Mutating an antibody Fv against a zebrafish fatty acid binding protein

The target is fatty acid binding protein 1-B.1 from Danio rerio: MSFTGKYQLESQEGFVEFMKAVGLPDDMIEKGKDIKSVSEIEENGNQFKVTVTTGSKVLTNSFTIGQEADIETLTGERVKTIVNREGNKLKVVLNRITSITELVDANTLVNTLTLGGLVYKRISKRVA

The starting Fv, numbered sequentially along each chain, is: VH: QVQLVQSGAEVKKPGSSVKVSCKASGYTDDKAYLHWVRQAPGQGLEWMGEINPKKGTSDYNQRFKGRVTITADESTSTAYMELSSLRSEDTAVYYCARYDVDDDEYFDIWGQGTLVTVSS VL: DIVMTQTPLSLSVTPGQPASISCRSSQSLVFLFFETGLHWYLQKPGQSPQLLIYEDDNRYSGVPDRFSGSGSGTDFTLKISRVEAEDVGVYYCMQSLHHPYTFGQGTKLEIK

Nothing here is measured in a lab, and every structure and outcome is a computed prediction.

Round 1 makes heavy S58T, light F34G and light H99T. Heavy Ser58 has no steady contact, light Phe34 rests on target Gly32 and Ile35, and light His99 lies against target Pro25. Predicted affinity falls, so the starting Fv remains the working design. The variant cannot be placed reliably on the target, leaving no contacts to explain the loss.

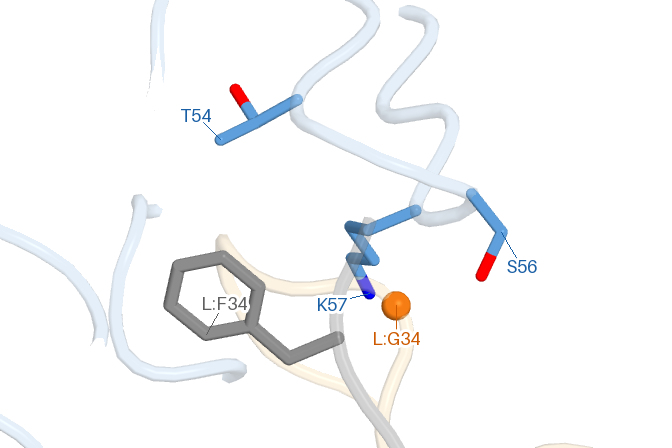
Light F34G is shown near target Thr54, Ser56 and Lys57, with the old binder laid onto the new pose, the old side chain gray, the new residue orange and the target blue. The close-ups each come from a single predicted structure, whose polar contacts are dashed; the text counts only contacts that most of the models share.

Round 2 makes light L32F and E35D. Light Leu32 touches target Leu74 and shares a backbone hydrogen bond with it, while light Glu35 hydrogen-bonds to target Ser56 and touches Lys57. In the model the complex is stabilized, and both mutations are kept. Light Phe32 retains the backbone bond and spreads over target Val52 to Thr54, Lys57 to Leu59, and Leu74. Light Asp35 only grazes target Lys57, and heavy Asp104 loses its salt bridge to target Lys31. The wider contact with the strands may outweigh these losses.

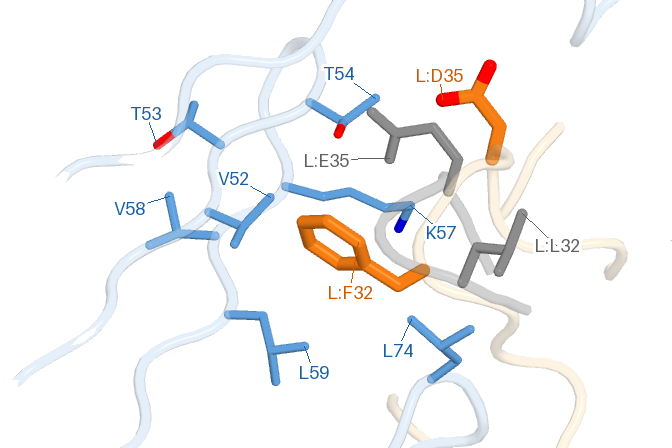
Light L32F and E35D are shown with target Val52, Thr54, Lys57, Leu59 and Leu74.

Round 3 makes heavy Y99H, replacing a tyrosine that hydrogen-bonds to target Asp27. If we introduce it, we see much looser predicted binding, so the tyrosine stays. No dependable pose emerges, but the mutation stands alone, suggesting that the smaller, more polar ring cannot fill the tyrosine's place beside the target helix.

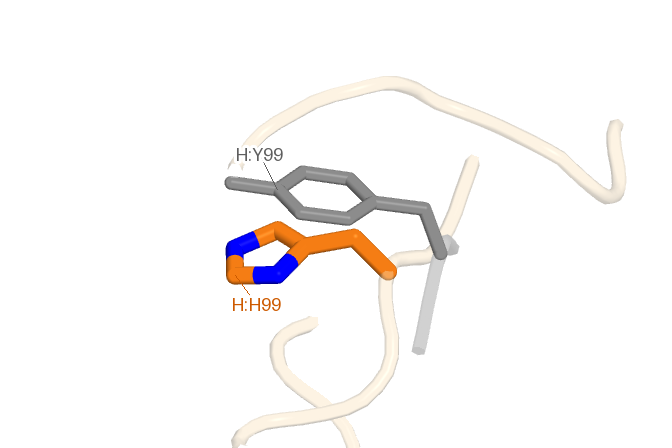
Heavy Y99H is shown with the old binder laid onto the new pose and no target residue close enough to draw.

Round 4 makes heavy V101L, light V30E and light H99V. Heavy Val101 contacts target Lys31, light Val30 brushes target Leu74 and Thr75, and light His99 sits on target Pro25. The target is now expected to be bound better than by the working design, and all three carry forward. Heavy Leu101 lies against target Asp27 and Glu30, while light Glu30 makes only glancing contact. Light Val99 stays on target Pro25 and adds a backbone hydrogen bond with Gly23. Heavy Tyr33, His35 and Glu50 gain hydrogen bonds at target Asp26 and Asp27, although heavy Tyr99 loses its own, so the benefit may be spread across the interface.

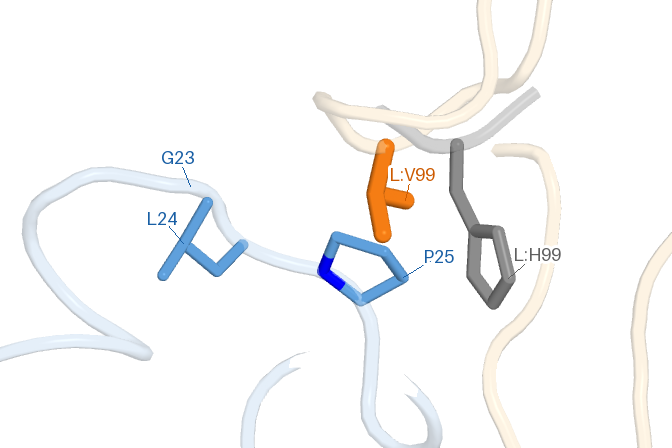
Light H99V is shown with target Gly23, Leu24 and Pro25.

Round 5 makes light F32M and T36Q. Light Phe32 holds target Leu74 through packing and the backbone bond, and light Thr36 hydrogen-bonds to target Lys57. The pair is predicted to disfavor complex formation and is dropped. Light Met32 still touches target Leu74, but its backbone bonds to Thr54 instead, and light Gln36 meets target Met28. Losing the original hydrogen bonds may loosen the loop's hold on the strands.

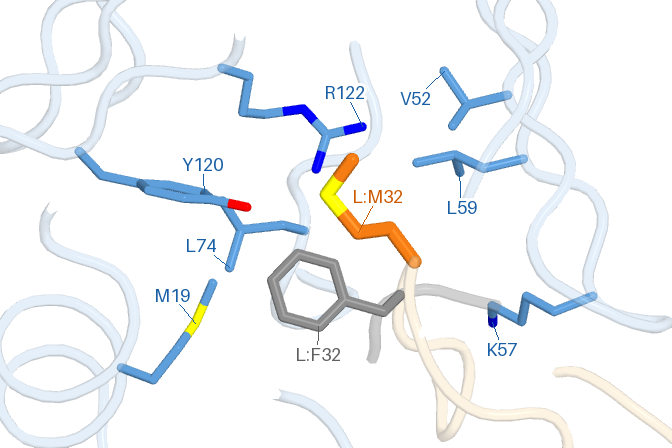
Light F32M is shown with target Met19, Val52, Lys57, Leu74 and Arg122.

Round 6 makes light F31E, F32E and L97M. Light Phe31 nestles among target Met19, Leu24, Leu74 and Thr75, light Phe32 holds target Leu74, and light Leu97 skims target Gly23 to Pro25 and Met28. The Fv is computed to bind far less readily, and none is kept. There is no trustworthy pose. A charge in the largely nonpolar surroundings of light Phe31 is a plausible cost, but the effects cannot be separated here.

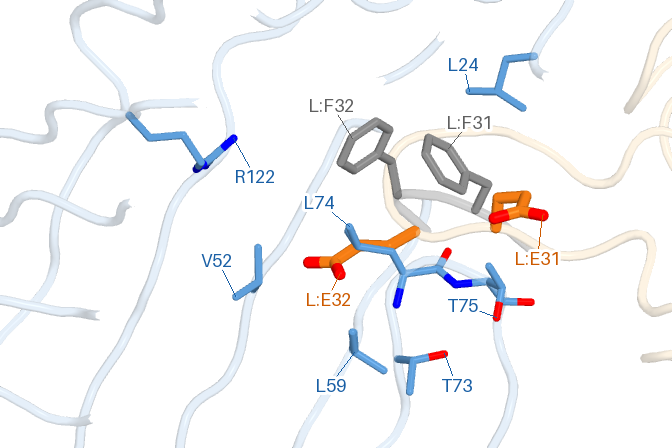
Light F31E and F32E are shown with target Leu24, Val52, Leu74, Thr75 and Arg122.

Round 7 makes light F31I, L97M and V99N. Light Phe31 and Leu97 sit as just described, and light Val99 engages target Gly23 and Pro25. The variant probably loses predicted affinity and is set aside. Light Asn99 preserves the valine's contacts and light Met97 reaches target Met28, but light Ile31 keeps only target Leu24. That thinner packing, along with lost heavy chain hydrogen bonds to target Asp26, could account for a decline.

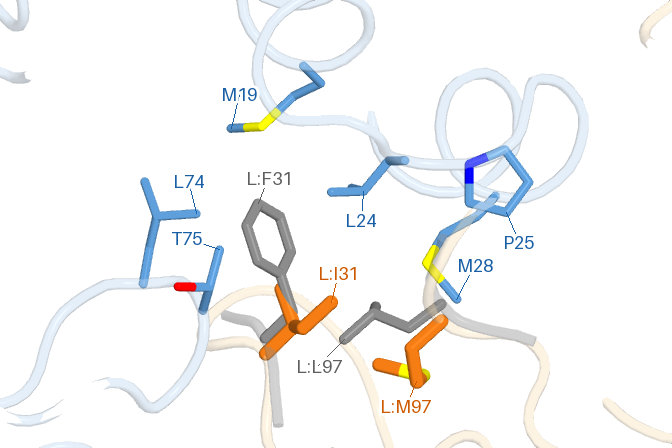
Light F31I and L97M are shown with target Met19, Leu24, Met28 and Leu74.

Round 8 makes heavy Y33N and L101G. Heavy Tyr33 hydrogen-bonds to target Asp26 and lies against it and Asp27, while heavy Leu101 covers target Asp27 and Glu30. The modeled complex is strongly destabilized, and the working design stands. No pose is reliable, but both mutations remove bulk, which presumably leaves this helix poorly covered.

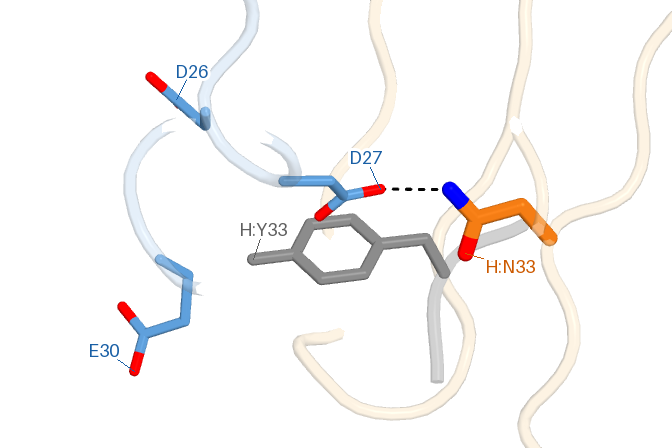
Heavy Y33N is shown with target Asp26, Asp27 and Glu30.

Round 9 makes heavy D104K, light F31W and light E55Q. In the working design heavy Asp104 again forms a salt bridge with target Lys31, light Glu55 grazes that lysine, and light Phe31 occupies its nonpolar patch. With these mutations we see looser predicted binding, so they are discarded. Neither heavy Lys104 nor light Gln55 makes a lasting contact. Light Trp31 gains hydrogen bonds to target Lys57 and Thr75 but leaves Met19 and Leu74. Both the reduced packing and the removal of negative charge near target Lys31 may contribute.

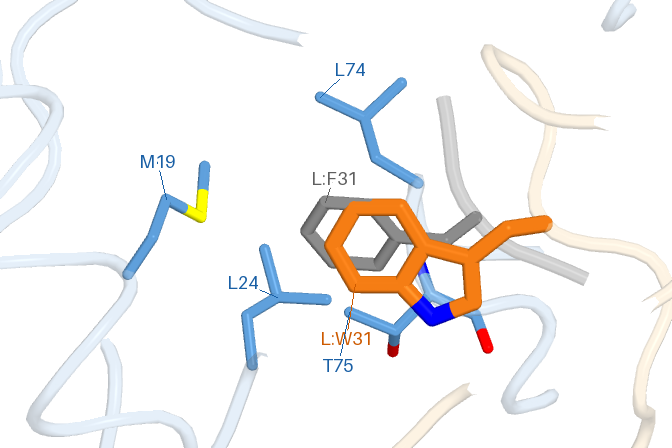
Light F31W is shown with target Met19, Leu24, Leu74 and Thr75.

Round 10 makes light F34V, H98Y and Y101R. Light Phe34 contacts target Met28, Lys31 and Ile35, light His98 brushes target Val22, Gly23 and Pro25, and light Tyr101 rests on target Pro25 while hydrogen-bonding to Asp27. The target is predicted to be bound better, and this becomes the working design. Light Val34 keeps target Met28 and Lys31 and bonds through its backbone to Lys57. Light Tyr98 settles on target Gly23 and Leu24, and light Arg101 keeps target Pro25 while forming a salt bridge with Asp27. Charge pairing and firmer packing are plausible contributors, though neither is isolated.

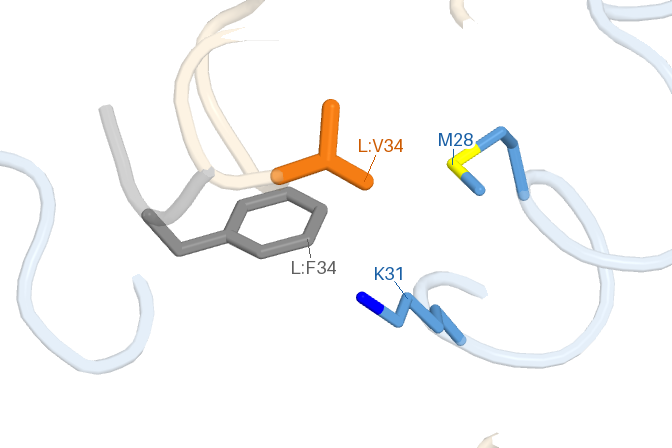
Light F34V is shown with target Met28 and Lys31, the old binder laid onto the new pose.

Round 11 makes light E55T, L97W and Y98W. Light Glu55 now forms a salt bridge with target Lys31, light Leu97 skims the region around target Pro25, and light Tyr98 covers target Gly23 and Leu24. The set is predicted to disfavor complex formation strongly and is dropped. Without a dependable pose, we can only suspect crowding by adjacent tryptophans or the missing salt bridge.

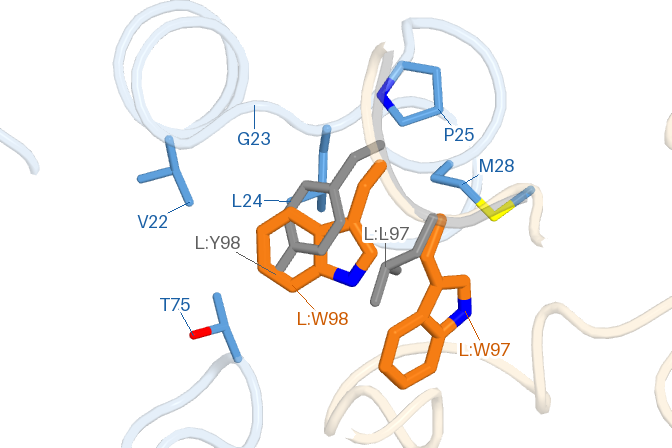
Light L97W and Y98W are shown with target Val22 to Pro25, Met28 and Thr75.

Round 12 makes light E30L and D56V. Light Glu30 by now forms a salt bridge with target Lys57, whereas light Asp56 has no steady contact. The Fv is expected to bind less readily, so both acids stay. Light Leu30 merely grazes target Glu72 and Leu74 to Gly76, and light Val56 finds no partner. The lost charge pair is a likely cost, though heavy Tyr33 and Tyr99 also lose packing.

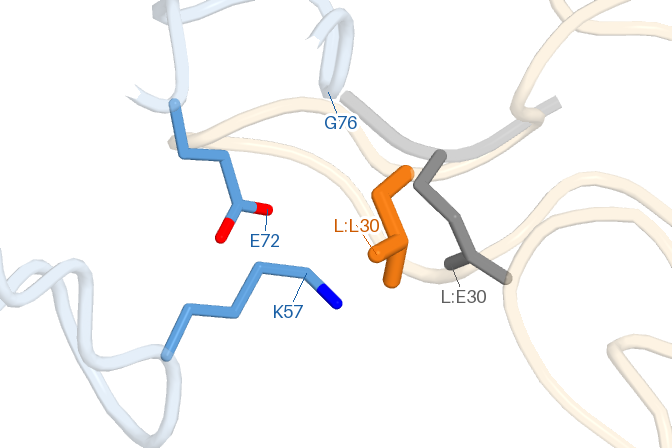
Light E30L is shown with target Lys57, Glu72 and Gly76.

Round 13 makes light D35W, T36D and Y98I. Light Asp35 and Thr36 lie at the fringe of target Lys57, and light Tyr98 rests on target Gly23 and Leu24. Predicted affinity drops sharply, and nothing carries forward. Light Trp35 packs and hydrogen-bonds around target Thr54 and Lys57, and light Asp36 forms a salt bridge with that lysine. However, light Ile98 hardly reaches the target, and heavy Tyr99 lets go of target Met28 and Lys31. These losses may matter, but the contacts do not readily explain so large a drop.

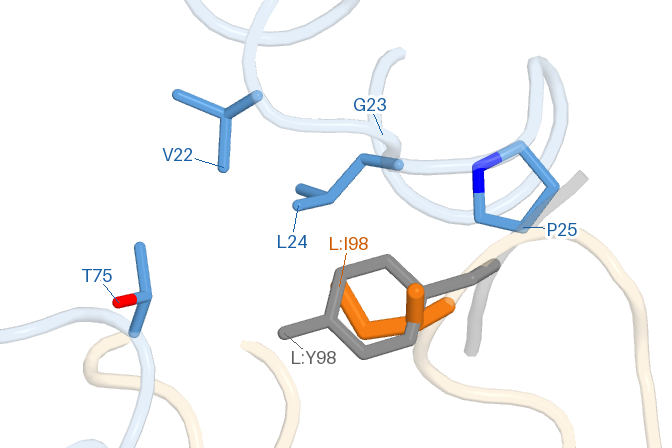
Light Y98I is shown with target Val22 to Pro25 and Thr75.

Round 14 makes light E30M, L97W and Y98S. Light Glu30 pairs with target Lys57, light Leu97 has only faint contacts, and light Tyr98 covers target Gly23 and Leu24. When this is modeled, the complex is greatly destabilized, and the working design is unchanged. The pose is uncertain, but the result fits the earlier losses involving these three positions.

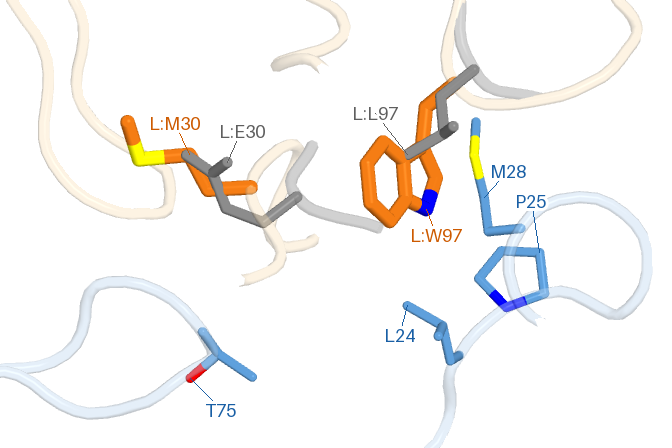
Light L97W and E30M are shown with target Leu24, Pro25, Met28 and Thr75, the old binder laid onto the new pose.

Round 15 makes heavy E50Y, light T36Q and light S96L. Heavy Glu50 sits near the like charge of target Asp27, light Thr36 grazes target Lys57, and light Ser96 brushes target Pro25 and Met28. Introducing them gives looser predicted binding, so they are discarded. Heavy Tyr50 contacts target Pro25 and Asp26 and bonds to the latter's backbone, light Gln36 meets target Met28, and light Leu96 stays marginal. Heavy Tyr99 loses its packing on target Asp27 and Met28, which may outweigh any relief of repulsion.

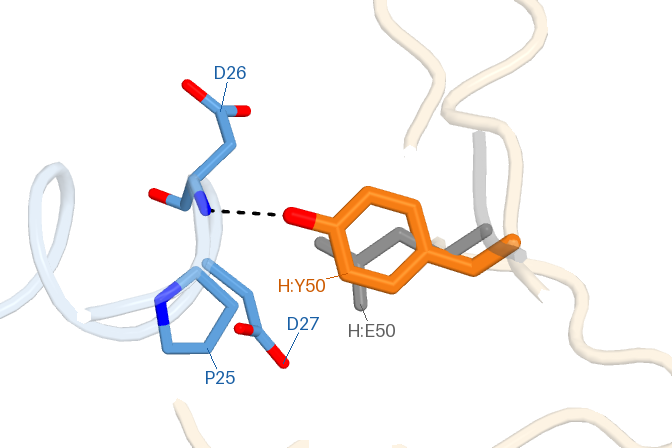
Heavy E50Y is shown with target Pro25, Asp26 and Asp27.

Round 16 makes light F32E alone. Light Phe32 lies across the target strands, from Val52 to Leu59, and shares its backbone bond with target Leu74. Following this mutation, the target is predicted to be bound better, and it is kept. Light Glu32 gives up most of the packing but retains target Leu74 and the backbone bond, and adds a salt bridge with target Arg122. A seemingly hydrophobic site can apparently favor an acid when a basic partner is within reach. The loss in round 6 therefore probably involves the accompanying mutations.

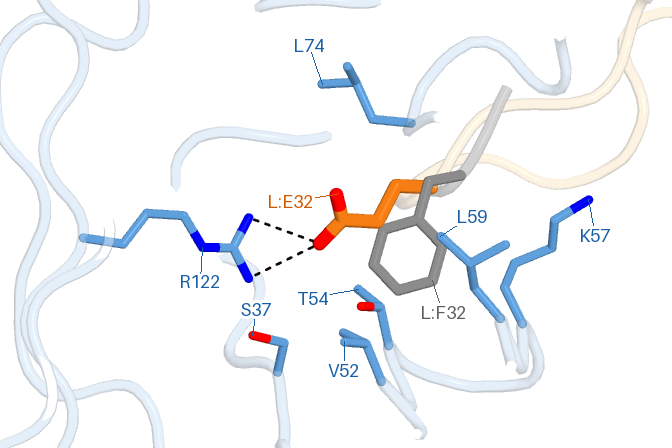
Light F32E is shown with target Ser37, Val52, Lys57, Leu74 and Arg122.

The best design carries heavy V101L and light V30E, L32E, F34V, E35D, H98Y, H99V and Y101R, and is predicted to bind far better than the start: VH: QVQLVQSGAEVKKPGSSVKVSCKASGYTDDKAYLHWVRQAPGQGLEWMGEINPKKGTSDYNQRFKGRVTITADESTSTAYMELSSLRSEDTAVYYCARYDLDDDEYFDIWGQGTLVTVSS VL: DIVMTQTPLSLSVTPGQPASISCRSSQSLEFEFVDTGLHWYLQKPGQSPQLLIYEDDNRYSGVPDRFSGSGSGTDFTLKISRVEAEDVGVYYCMQSLYVPRTFGQGTKLEIK

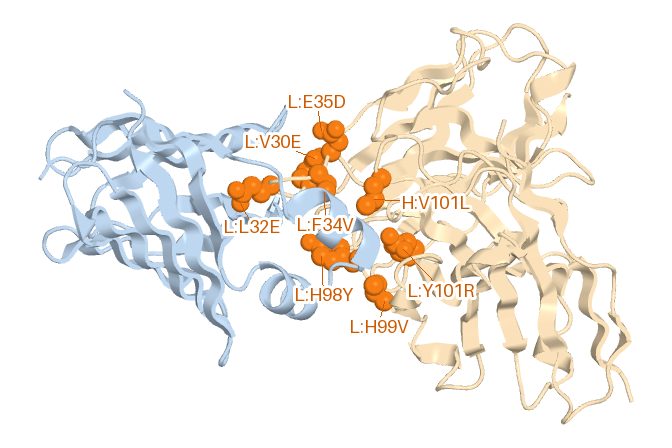
The whole final complex is shown with the target pale blue, the binder pale orange and the side chains that differ from the start as orange spheres.

The predictions favor a nonpolar center with matched charges around it. Light Phe31 and Phe33 cover target Met19 and Leu24, light Tyr98 lies on target Gly23 and Leu24, and heavy Tyr33, Tyr99 and Leu101 line the helix around target Asp27. Backbone hydrogen bonds join light 32 to target Leu74 and light 99 to target Gly23. Acids are favored at light 32, light 30 and heavy 104, facing target Arg122, Lys57 and Lys31 respectively, as is arginine at light 101, facing target Asp27.

The predictions disfavor histidine at heavy 99. They also disfavor variants that replace light Phe31 or Tyr98, shrink heavy Tyr33 and Leu101, remove the paired acids, or put tryptophan at light 97 or glutamine at light 36. Only the preferences for heavy Tyr99 and light Glu32 rest on single mutations, and the rest are inferred from combined changes and modeled contacts.